# Nanobody variants against a glutaredoxin domain-containing protein

The target is a glutaredoxin domain-containing protein.

Target sequence: MAKVIMYTTVTCPFCKMQKDYLNSKNIQFSEILVDENPDEAQKMIEISGQMGVPFTIITKDNGLQENILGFDKARIDAALGLANSE

Starting nanobody, numbered sequentially along the chain: QVQLVESGGGMVQPGGSLRLSCAASGFTFSDYYMSWVRRAPGKGPEWVSVIDDDDGETSYADSVEGRFTISRDNAKNTLYLQMNSLKPEDTALYYCARHEGRDSLDKAYWGQGTQVTVSS

A model of the two together, with the target as the first chain:
């Protein structure tokens, strides 16, 4: 089972869109609100090289990680095995 | 030249309905995520709703969910916002926005807005 960690802010529309999408697919995820957690915001910047949200880390069952900036549905689907799920 | 022209605003009593339209031109409308954003008097911009490029995914701010419906007609290059059960706090200038990206650093292109006023 893949692990999904999502860095977000409370006012981010694409963050809401991504959460609504994952919920619609019954995908569990952990949310890290960077506007309330400065240390976590710094970790995100160190990992991703940038300040934008949503920033999503998907760790697959084989331990490989996929780092995704923004609500990139195609990359999320592929990383979670949802591609061609129509 | 990219243009977004909002229309359909007006004055309406609480509980009423309005349908906003946004006519898009100068770009391939069907390639872009679109939003409605509103600015109430004396307030900063507040995101209202977003729709993907193929009208499959939509999301709403909690304050409007269940009352507002975003939609698009890619054949007519038009974005819509159906607003039902309007409240005085919905009074704002409503903007159509085209998103270049899908993250918080996106520099959306904005229209000039259409005024919605909800008062008795």
């Amino acid at each position: 089972m893949a692990k999904v960690i999502m860095y977000t802010t409370v006012t981010c529309p694409f963050c809401k869109m991504q959460k609504d999408y994952l919920n619609s697919k019954n995908i569990q995820f952990s949310e890290i609100l960077v506007d309330e957690n400065p240390d976590e915001a710094q970790k995100m910047i160190e990992i991703s090289g940038q300040m934008g949200v949503p920033f999503t880390i998907i760790t697959k069952d084989n331990g490989l990680q996929e780092n995704i900036l923004g609500f990139d549905k195609a990359r999320i689907d592929a990383a979670l095995g949802l591609a061609n799920s129509e | 030249q990219v243009q977004l022209v909002e229309s359909g605003g007006g004055m309406v009593q609480p509980g009423g309905s309005l349908r906003l339209s946004c006519a898009a031109s100068g770009f391939t409308f069907s390639d872009y995520y679109m939003s409605w954003v509103r600015r109430a008097p004396g307030k900063g911009p507040e995101w209202v709703s977003v729709i993907d490029d193929d009208d499959g995914e939509t999301s709403y701010a909690d304050s409007v969910e269940g009352r507002f419906t975003i939609s698009r007609d890619n054949a007519k290059n038009t974005l819509y916002l159906q607003m039902n059960s309007l409240k005085p706090e919905d009074t704002a200038l409503y903007y159509c926005a085209r998103h270049e990206g899908r993250d918080s650093l996106d520099k959306a292109y904005w229209g000039q807005g259409t005024q919605v006023t909800v008062s008795s």

All structures and outcomes here come from comparing computed models of the complex, and none is measured.

## CDR3 against the target's F14, L69 and F71

The first mutant is R102V, in the binder's CDR3. R102 lies against the target's F14 and F71, and its backbone hydrogen bonds to the backbone of F71. R102V is predicted to weaken binding. The mutant cannot be placed reliably on the target, so its contacts are unknown. A short side chain that branches next to the backbone may be unable to span the aromatic rings. The starting sequence remains the working design.

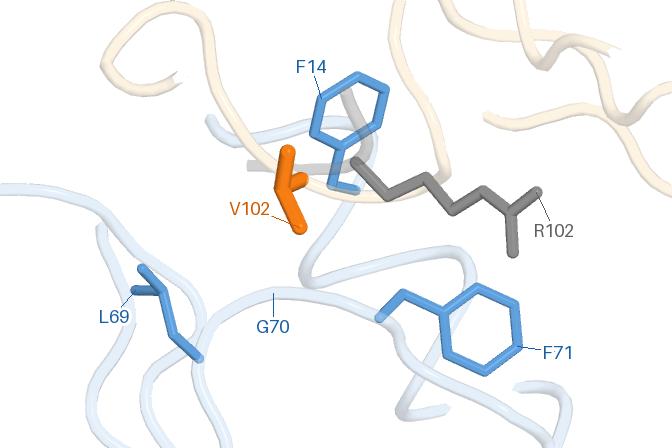
R102V beside the target's F14, L69, G70 and F71, with the old side chain in gray, the new one in orange and target residues in blue. Each close-up shows one of several predicted models, with close polar atoms joined by dashes; a bond that most other predictions lack is treated as absent in the text.

R102L puts a longer aliphatic residue in place of the same arginine on F14 and F71. With this substitution, the binder is expected to bind about as before. Leucine keeps the contacts with both rings and the backbone hydrogen bond, which suggests that the nonpolar reach of arginine matters more here than its charge. The working design keeps R102.

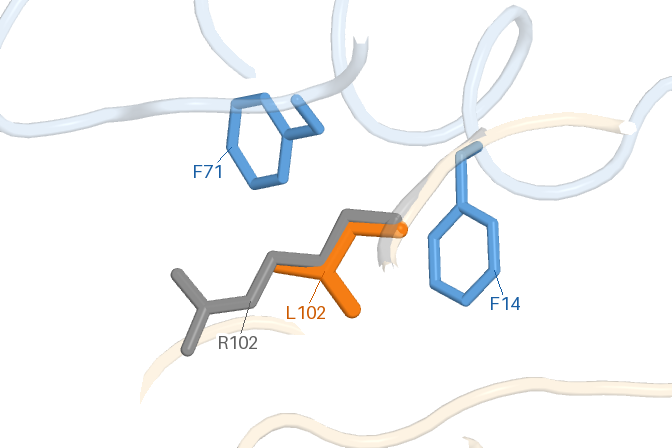
R102L with the target's F14 and F71.

One position along CDR3, D103I replaces an aspartate that rests against the target's L69. Scoring D103I suggests poorer binding. No dependable complex emerges, and the substitution is dropped. Although a neighboring leucine might seem to invite a hydrophobic partner, this spot may need a smaller or more polar residue than isoleucine.

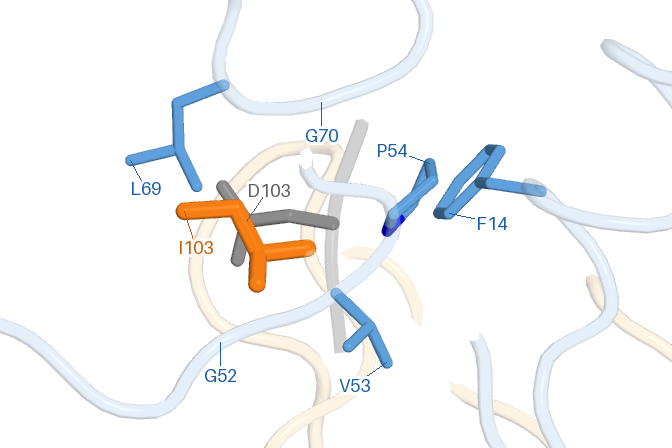
D103I among the target's F14, G52, V53, P54, L69 and G70.

R102E reverses the charge of the binder residue that covers the target's F14 and F71. The prediction is weaker binding, and arginine stays. The mutant's placement is uncertain, but a plausible cost is stripping water from a carboxylate to lay it against aromatic rings.

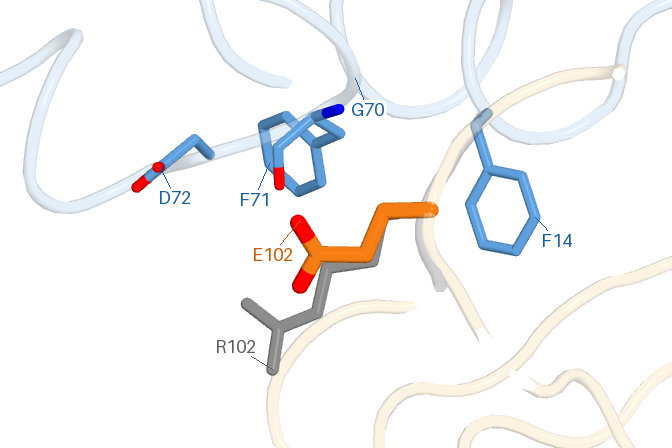
R102E near the target's F14, G70, F71 and D72.

The next mutant combines D53S in CDR2 with G101E, R102K and S104L in CDR3. In the working design, D53 has no stable target contact, G101 grazes the target's F14, and R102 covers F14 and F71. S104 nestles against the target's V53 and hydrogen bonds to its backbone through both main chain and side chain. Once these substitutions are made, the binder is predicted to hold the target more loosely. There is no trustworthy arrangement to inspect. Losing the serine hydroxyl could contribute, but the effects cannot be separated, and none of the substitutions is kept.

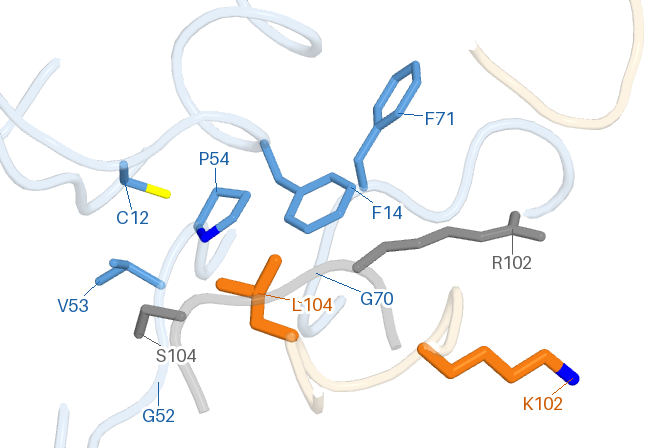
S104L and R102K, overlaid on the earlier design's pose, with the target's C12, F14, G52, V53, P54, G70 and F71.

## CDR1 and the base of CDR3 at the target's helix

Y33F removes the hydroxyl from a CDR1 tyrosine that sits on F14 and M17, both helical residues of the target. The computed comparison suggests better binding. F33 keeps those contacts and also reaches the target's F71. A fully nonpolar ring may settle more easily among these hydrophobic side chains, at least with the binder's present neighboring residues. Y33F enters the working design.

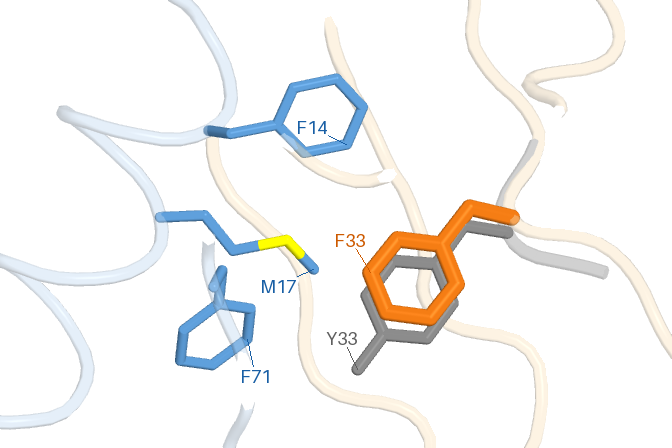
Y33F with the target's F14, M17 and F71.

H99P changes a histidine at the base of CDR3 that leans on the target's F14. On this working design, H99P is predicted to weaken binding greatly. No reliable contacts can be read, and H99 is retained. Proline restricts the backbone and lacks an amide hydrogen, so it may favor a loop shape that the surrounding sequence accommodates poorly.

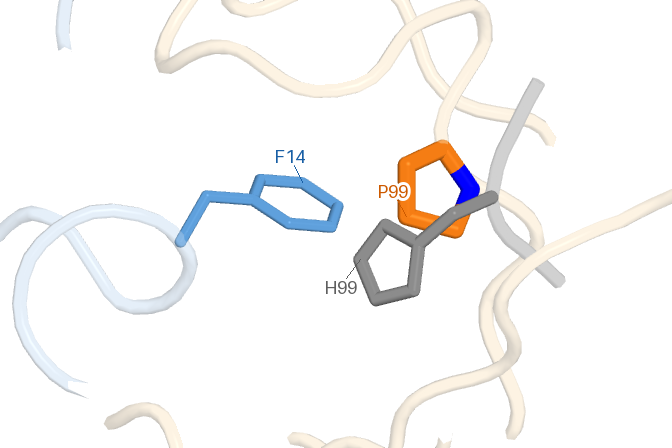
H99P next to the target's F14.

## CDR3 at the target's V53 loop

S104R puts a long, charged side chain where the binder's serine fits against the target's V53 and bonds to its backbone. With S104R in place, the binder is expected to bind far more loosely. The complex is no longer well defined, and the substitution is discarded. Backbones close enough to hydrogen bond probably leave little room for arginine.

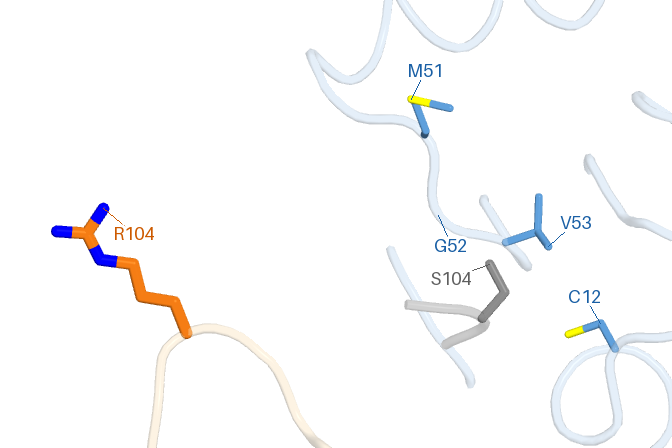
S104R, overlaid on the earlier design's pose, with the target's C12, M51, G52 and V53.

S104I exchanges the same serine beside V53 for a branched hydrophobic residue. Scoring S104I suggests much poorer binding, and serine stays. Again the new contacts are unresolved. Since isoleucine is neutral, added bulk and the missing hydroxyl offer a better shared explanation than charge.

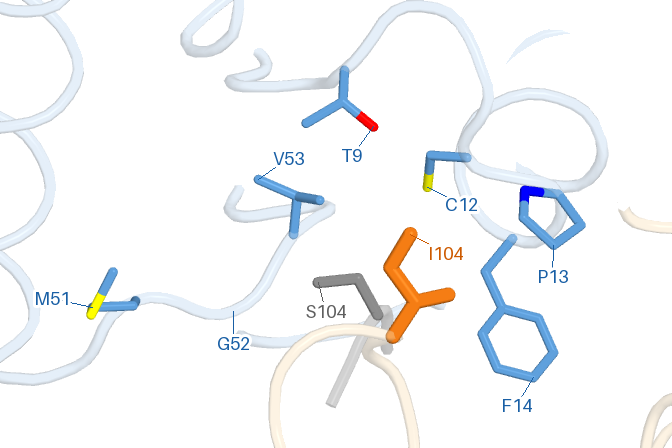
S104I among the target's T9, C12, P13, F14, M51, G52 and V53.

## Across CDR2 and CDR3

D55Y, E57L and S59K in CDR2 come together with R102F in CDR3. Beforehand, D55 forms a salt bridge with the target's K73, and E57 only brushes its M17, Y21 and K73. S59 touches the target's K16 and M17 and hydrogen bonds to D20, while R102 lies on F14 and F71. The combination sharply weakens predicted binding and is set aside. It yields no credible docked structure. The substitutions remove the side chains that pair with K73 and D20, but no single one can be blamed.

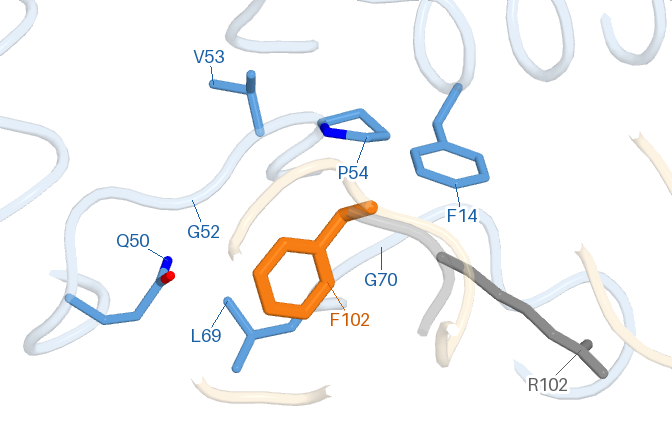
R102F with the target's F14, Q50, G52, V53, P54, L69 and G70.

Another mutant carries V50L, D55Y, H99F and G101I. In CDR2, V50 contacts the target's M17 and D55 pairs with its K73. In CDR3, H99 rests on the target's F14 and G101 skims it. With these changes, the modelled binder holds the target far more loosely, in no settled position. Every replacement is larger than the original, so crowding around F14 and M17 is one possible cause. The working design is unchanged.

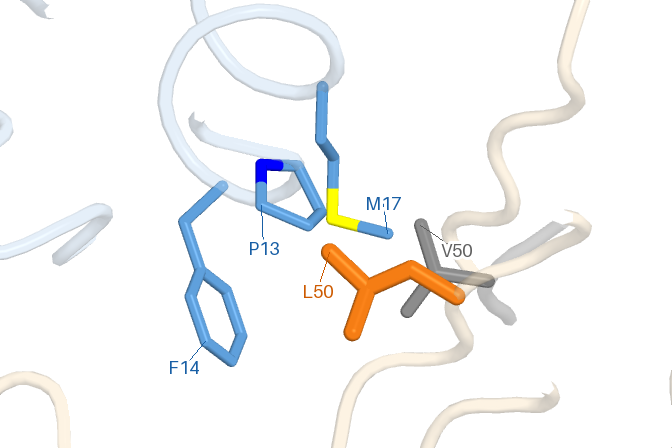
V50L with the target's P13, F14 and M17.

R102Y offers an aromatic ring in place of the arginine that spans the target's F14 and F71. The calculation points to poorer binding, so R102 stays. The structure is too uncertain to show any ring stacking. Taken with valine, leucine and glutamate, the result suggests that this position prefers a flexible nonpolar stretch of adequate length to a broad, rigid ring.

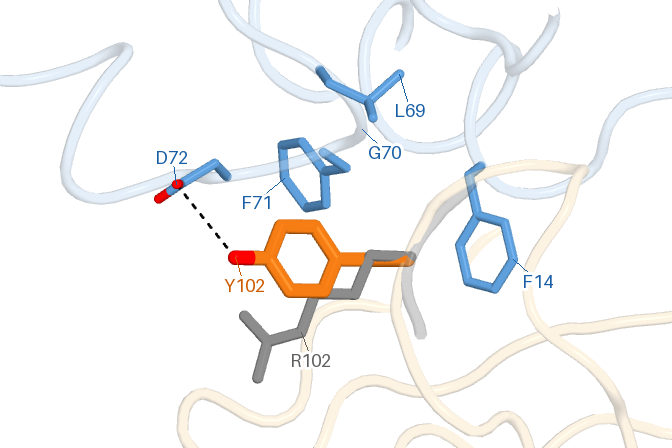
R102Y near the target's F14, L69, G70, F71 and D72.

D55Y, H99D, G101L and R102S form the next mutant. They replace the salt-bridge partner of the target's K73, the histidine and glycine beside its F14, and the arginine across its F14 and F71. Together they are predicted to weaken binding severely, and none is carried forward. No bound arrangement is convincing. Aspartate and serine would probably cover the aromatic patch poorly, though their effects are not isolated.

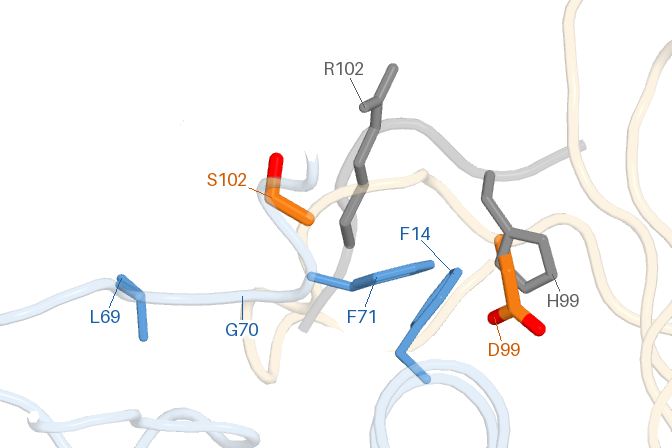
R102S and H99D with the target's F14, L69, G70 and F71.

S104F places a large ring at the CDR3 serine that hydrogen bonds to the target's V53. Once S104F is introduced, the binder is expected to bind much less tightly. Its position on the target is unresolved, and serine is retained. Arginine, isoleucine and phenylalanine differ widely in chemistry yet all fare very badly, consistent with a tight site that needs a small hydrogen-bonding residue.

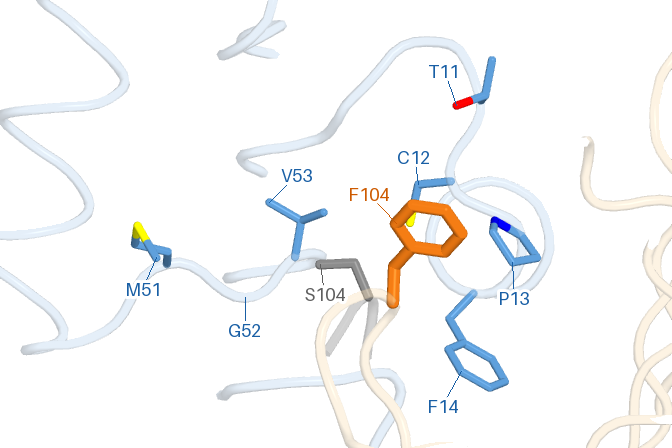
S104F among the target's T11, C12, P13, F14, M51, G52 and V53.

E57L now appears alone, replacing the CDR2 glutamate that makes only glancing contact with the target's M17, Y21 and K73. Scoring E57L suggests better binding. Leucine settles against the target's Y21, F71 and K73, probably because aromatic rings and the hydrocarbon stem of a lysine suit it better than they suit a carboxylate. The same substitution was part of a much poorer combination, which shows how a group can hide a useful member. E57L joins Y33F in the working design.

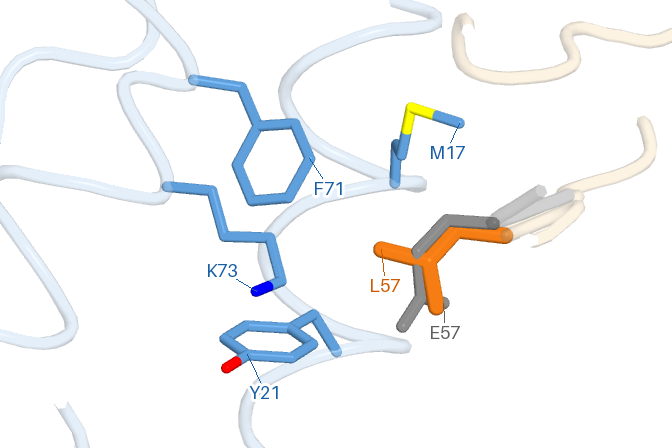
E57L with the target's M17, Y21, F71 and K73.

## All three CDRs around the hydrophobic patch

F33L, L57V, S59Y and H99D span the three CDRs. F33 contacts the target's F14, M17 and F71, and L57 its Y21, F71 and K73. S59 meets the target's K16, M17 and D20, and H99 its F14. This set greatly weakens computed binding and is not kept. The contacts cannot be assigned with confidence. Smaller residues at 33 and 57 could leave gaps while tyrosine at 59 crowds the helix, but their shares of the loss are unknown.

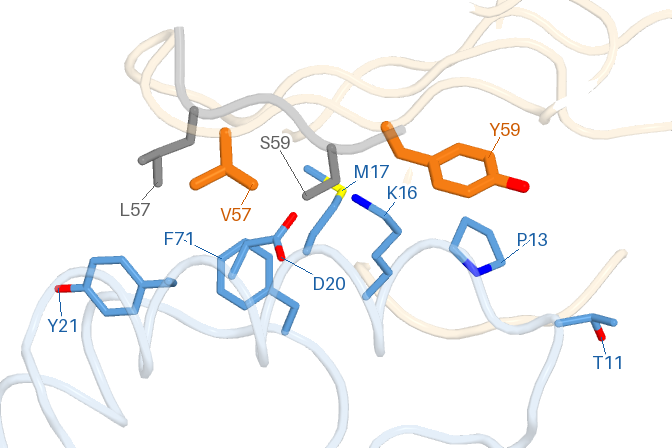
S59Y and L57V with the target's T11, P13, K16, M17, D20, Y21 and F71.

The following mutant has L57W, S59D, R102L and D103Y. L57, S59 and R102 start with the contacts already described, while D103 now only lightly touches the target's F14, V53, P54, L69 and G70. With this set in place, predicted binding is far looser, and the working design stands. No clear complex forms in the model. R102L was tolerated alone in the starting design, so suspicion falls on the large rings at 57 and 103, or on a negative charge next to the target's D20.

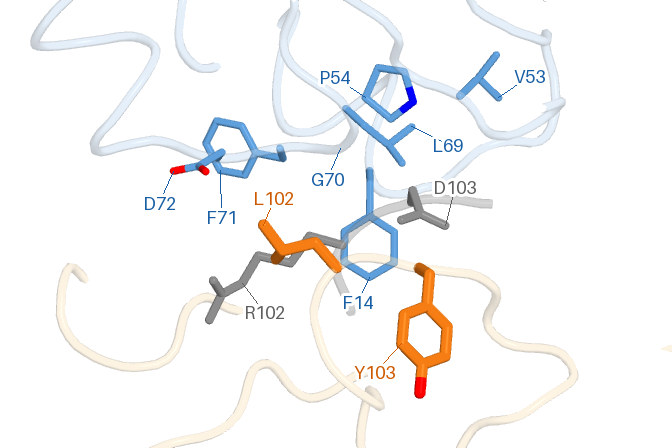
R102L and D103Y, overlaid on the earlier design's pose, with the target's F14, V53, P54, L69, G70, F71 and D72.

F33Y, D55G, H99P and D103T are made together. F33 lies on the target's F14, M17 and F71, and D55 has no persistent target contact in this working design. H99 leans on F14, and D103 skims L69 and nearby target residues. Scoring this combination suggests better binding, and it becomes the working design.

Y33 keeps the contacts of F33, including F71, and G55 makes no lasting contact. P99 rests on F14, and T103 makes fuller contact with L69. Elsewhere, the binder's R102 gains a further hydrogen bond to the backbone of F71, and its L105 reaches the target's M51.

The result is notable because H99P alone was strongly unfavorable and F33Y reverses an earlier gain. The new contacts at unchanged residues hint that CDR3 sits slightly differently, and T103, G55 or the already present L57 may help it accommodate proline. The contacts do not settle this, and no individual substitution can take the credit.

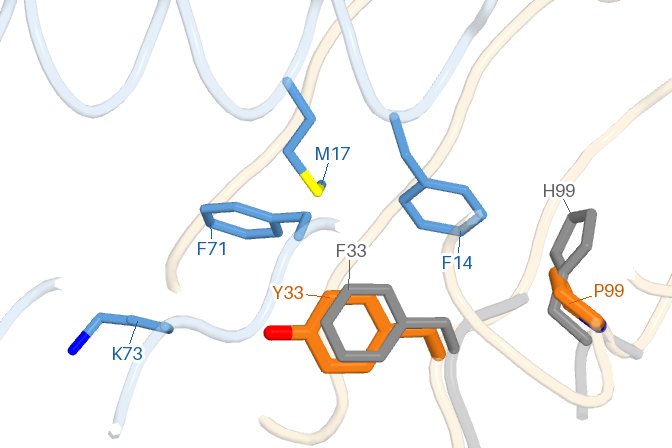
F33Y and H99P with the target's F14, M17, F71 and K73.

## The interface as a whole

This last mutant is the best of the series, with a confidently modelled interface and far better predicted binding than the start. It differs from the starting nanobody by D55G, E57L, H99P and D103T.

Final sequence: QVQLVESGGGMVQPGGSLRLSCAASGFTFSDYYMSWVRRAPGKGPEWVSVIDDDGGLTSYADSVEGRFTISRDNAKNTLYLQMNSLKPEDTALYYCARPEGRTSLDKAYWGQGTQVTVSS

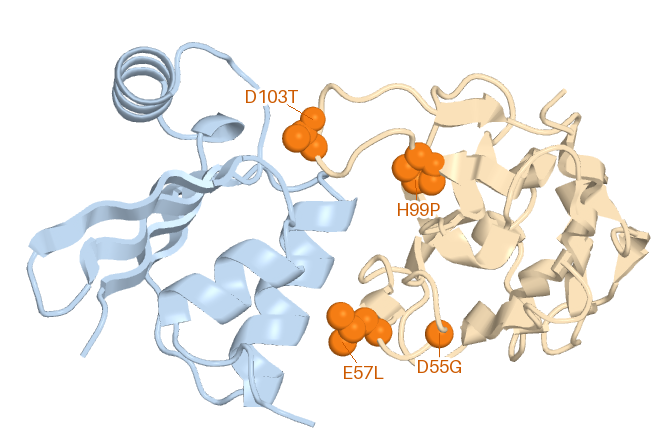
The whole final complex, with the target in pale blue, the binder in pale orange and the side chains that differ from the start as orange spheres.

The predictions favor a binder that covers the target's hydrophobic patch of F14, M17, Y21 and F71. An aromatic residue suits binder position 33, where phenylalanine wins the isolated comparison and tyrosine serves in the best design. Leucine is preferred to glutamate at 57. Position 102 favors the flexible reach of arginine or leucine, with its backbone bonded to F71, over valine, glutamate or tyrosine.

Along the target's loops, the clearest preference is for serine at binder position 104, bonded to the backbone of V53. Bulky replacements there are best avoided. Threonine at 103 and proline at 99 are supported only as parts of the final combination, and isoleucine at 103 is disfavored. The binder's L105 covers the target's M51 and G52.

Along the target's helix, the best model retains binder W47 against P13 and K16, V50 against M17, and S59 hydrogen bonded to D20. The binder's Y60 backbone and E65 carboxylate both engage K16. None of these is varied alone, but every combination that alters V50 or S59 is predicted to bind far more weakly. Overall, the predictions favor well-fitted nonpolar cover over the patch, with small polar side chains preserved at the hydrogen-bonding sites beside it.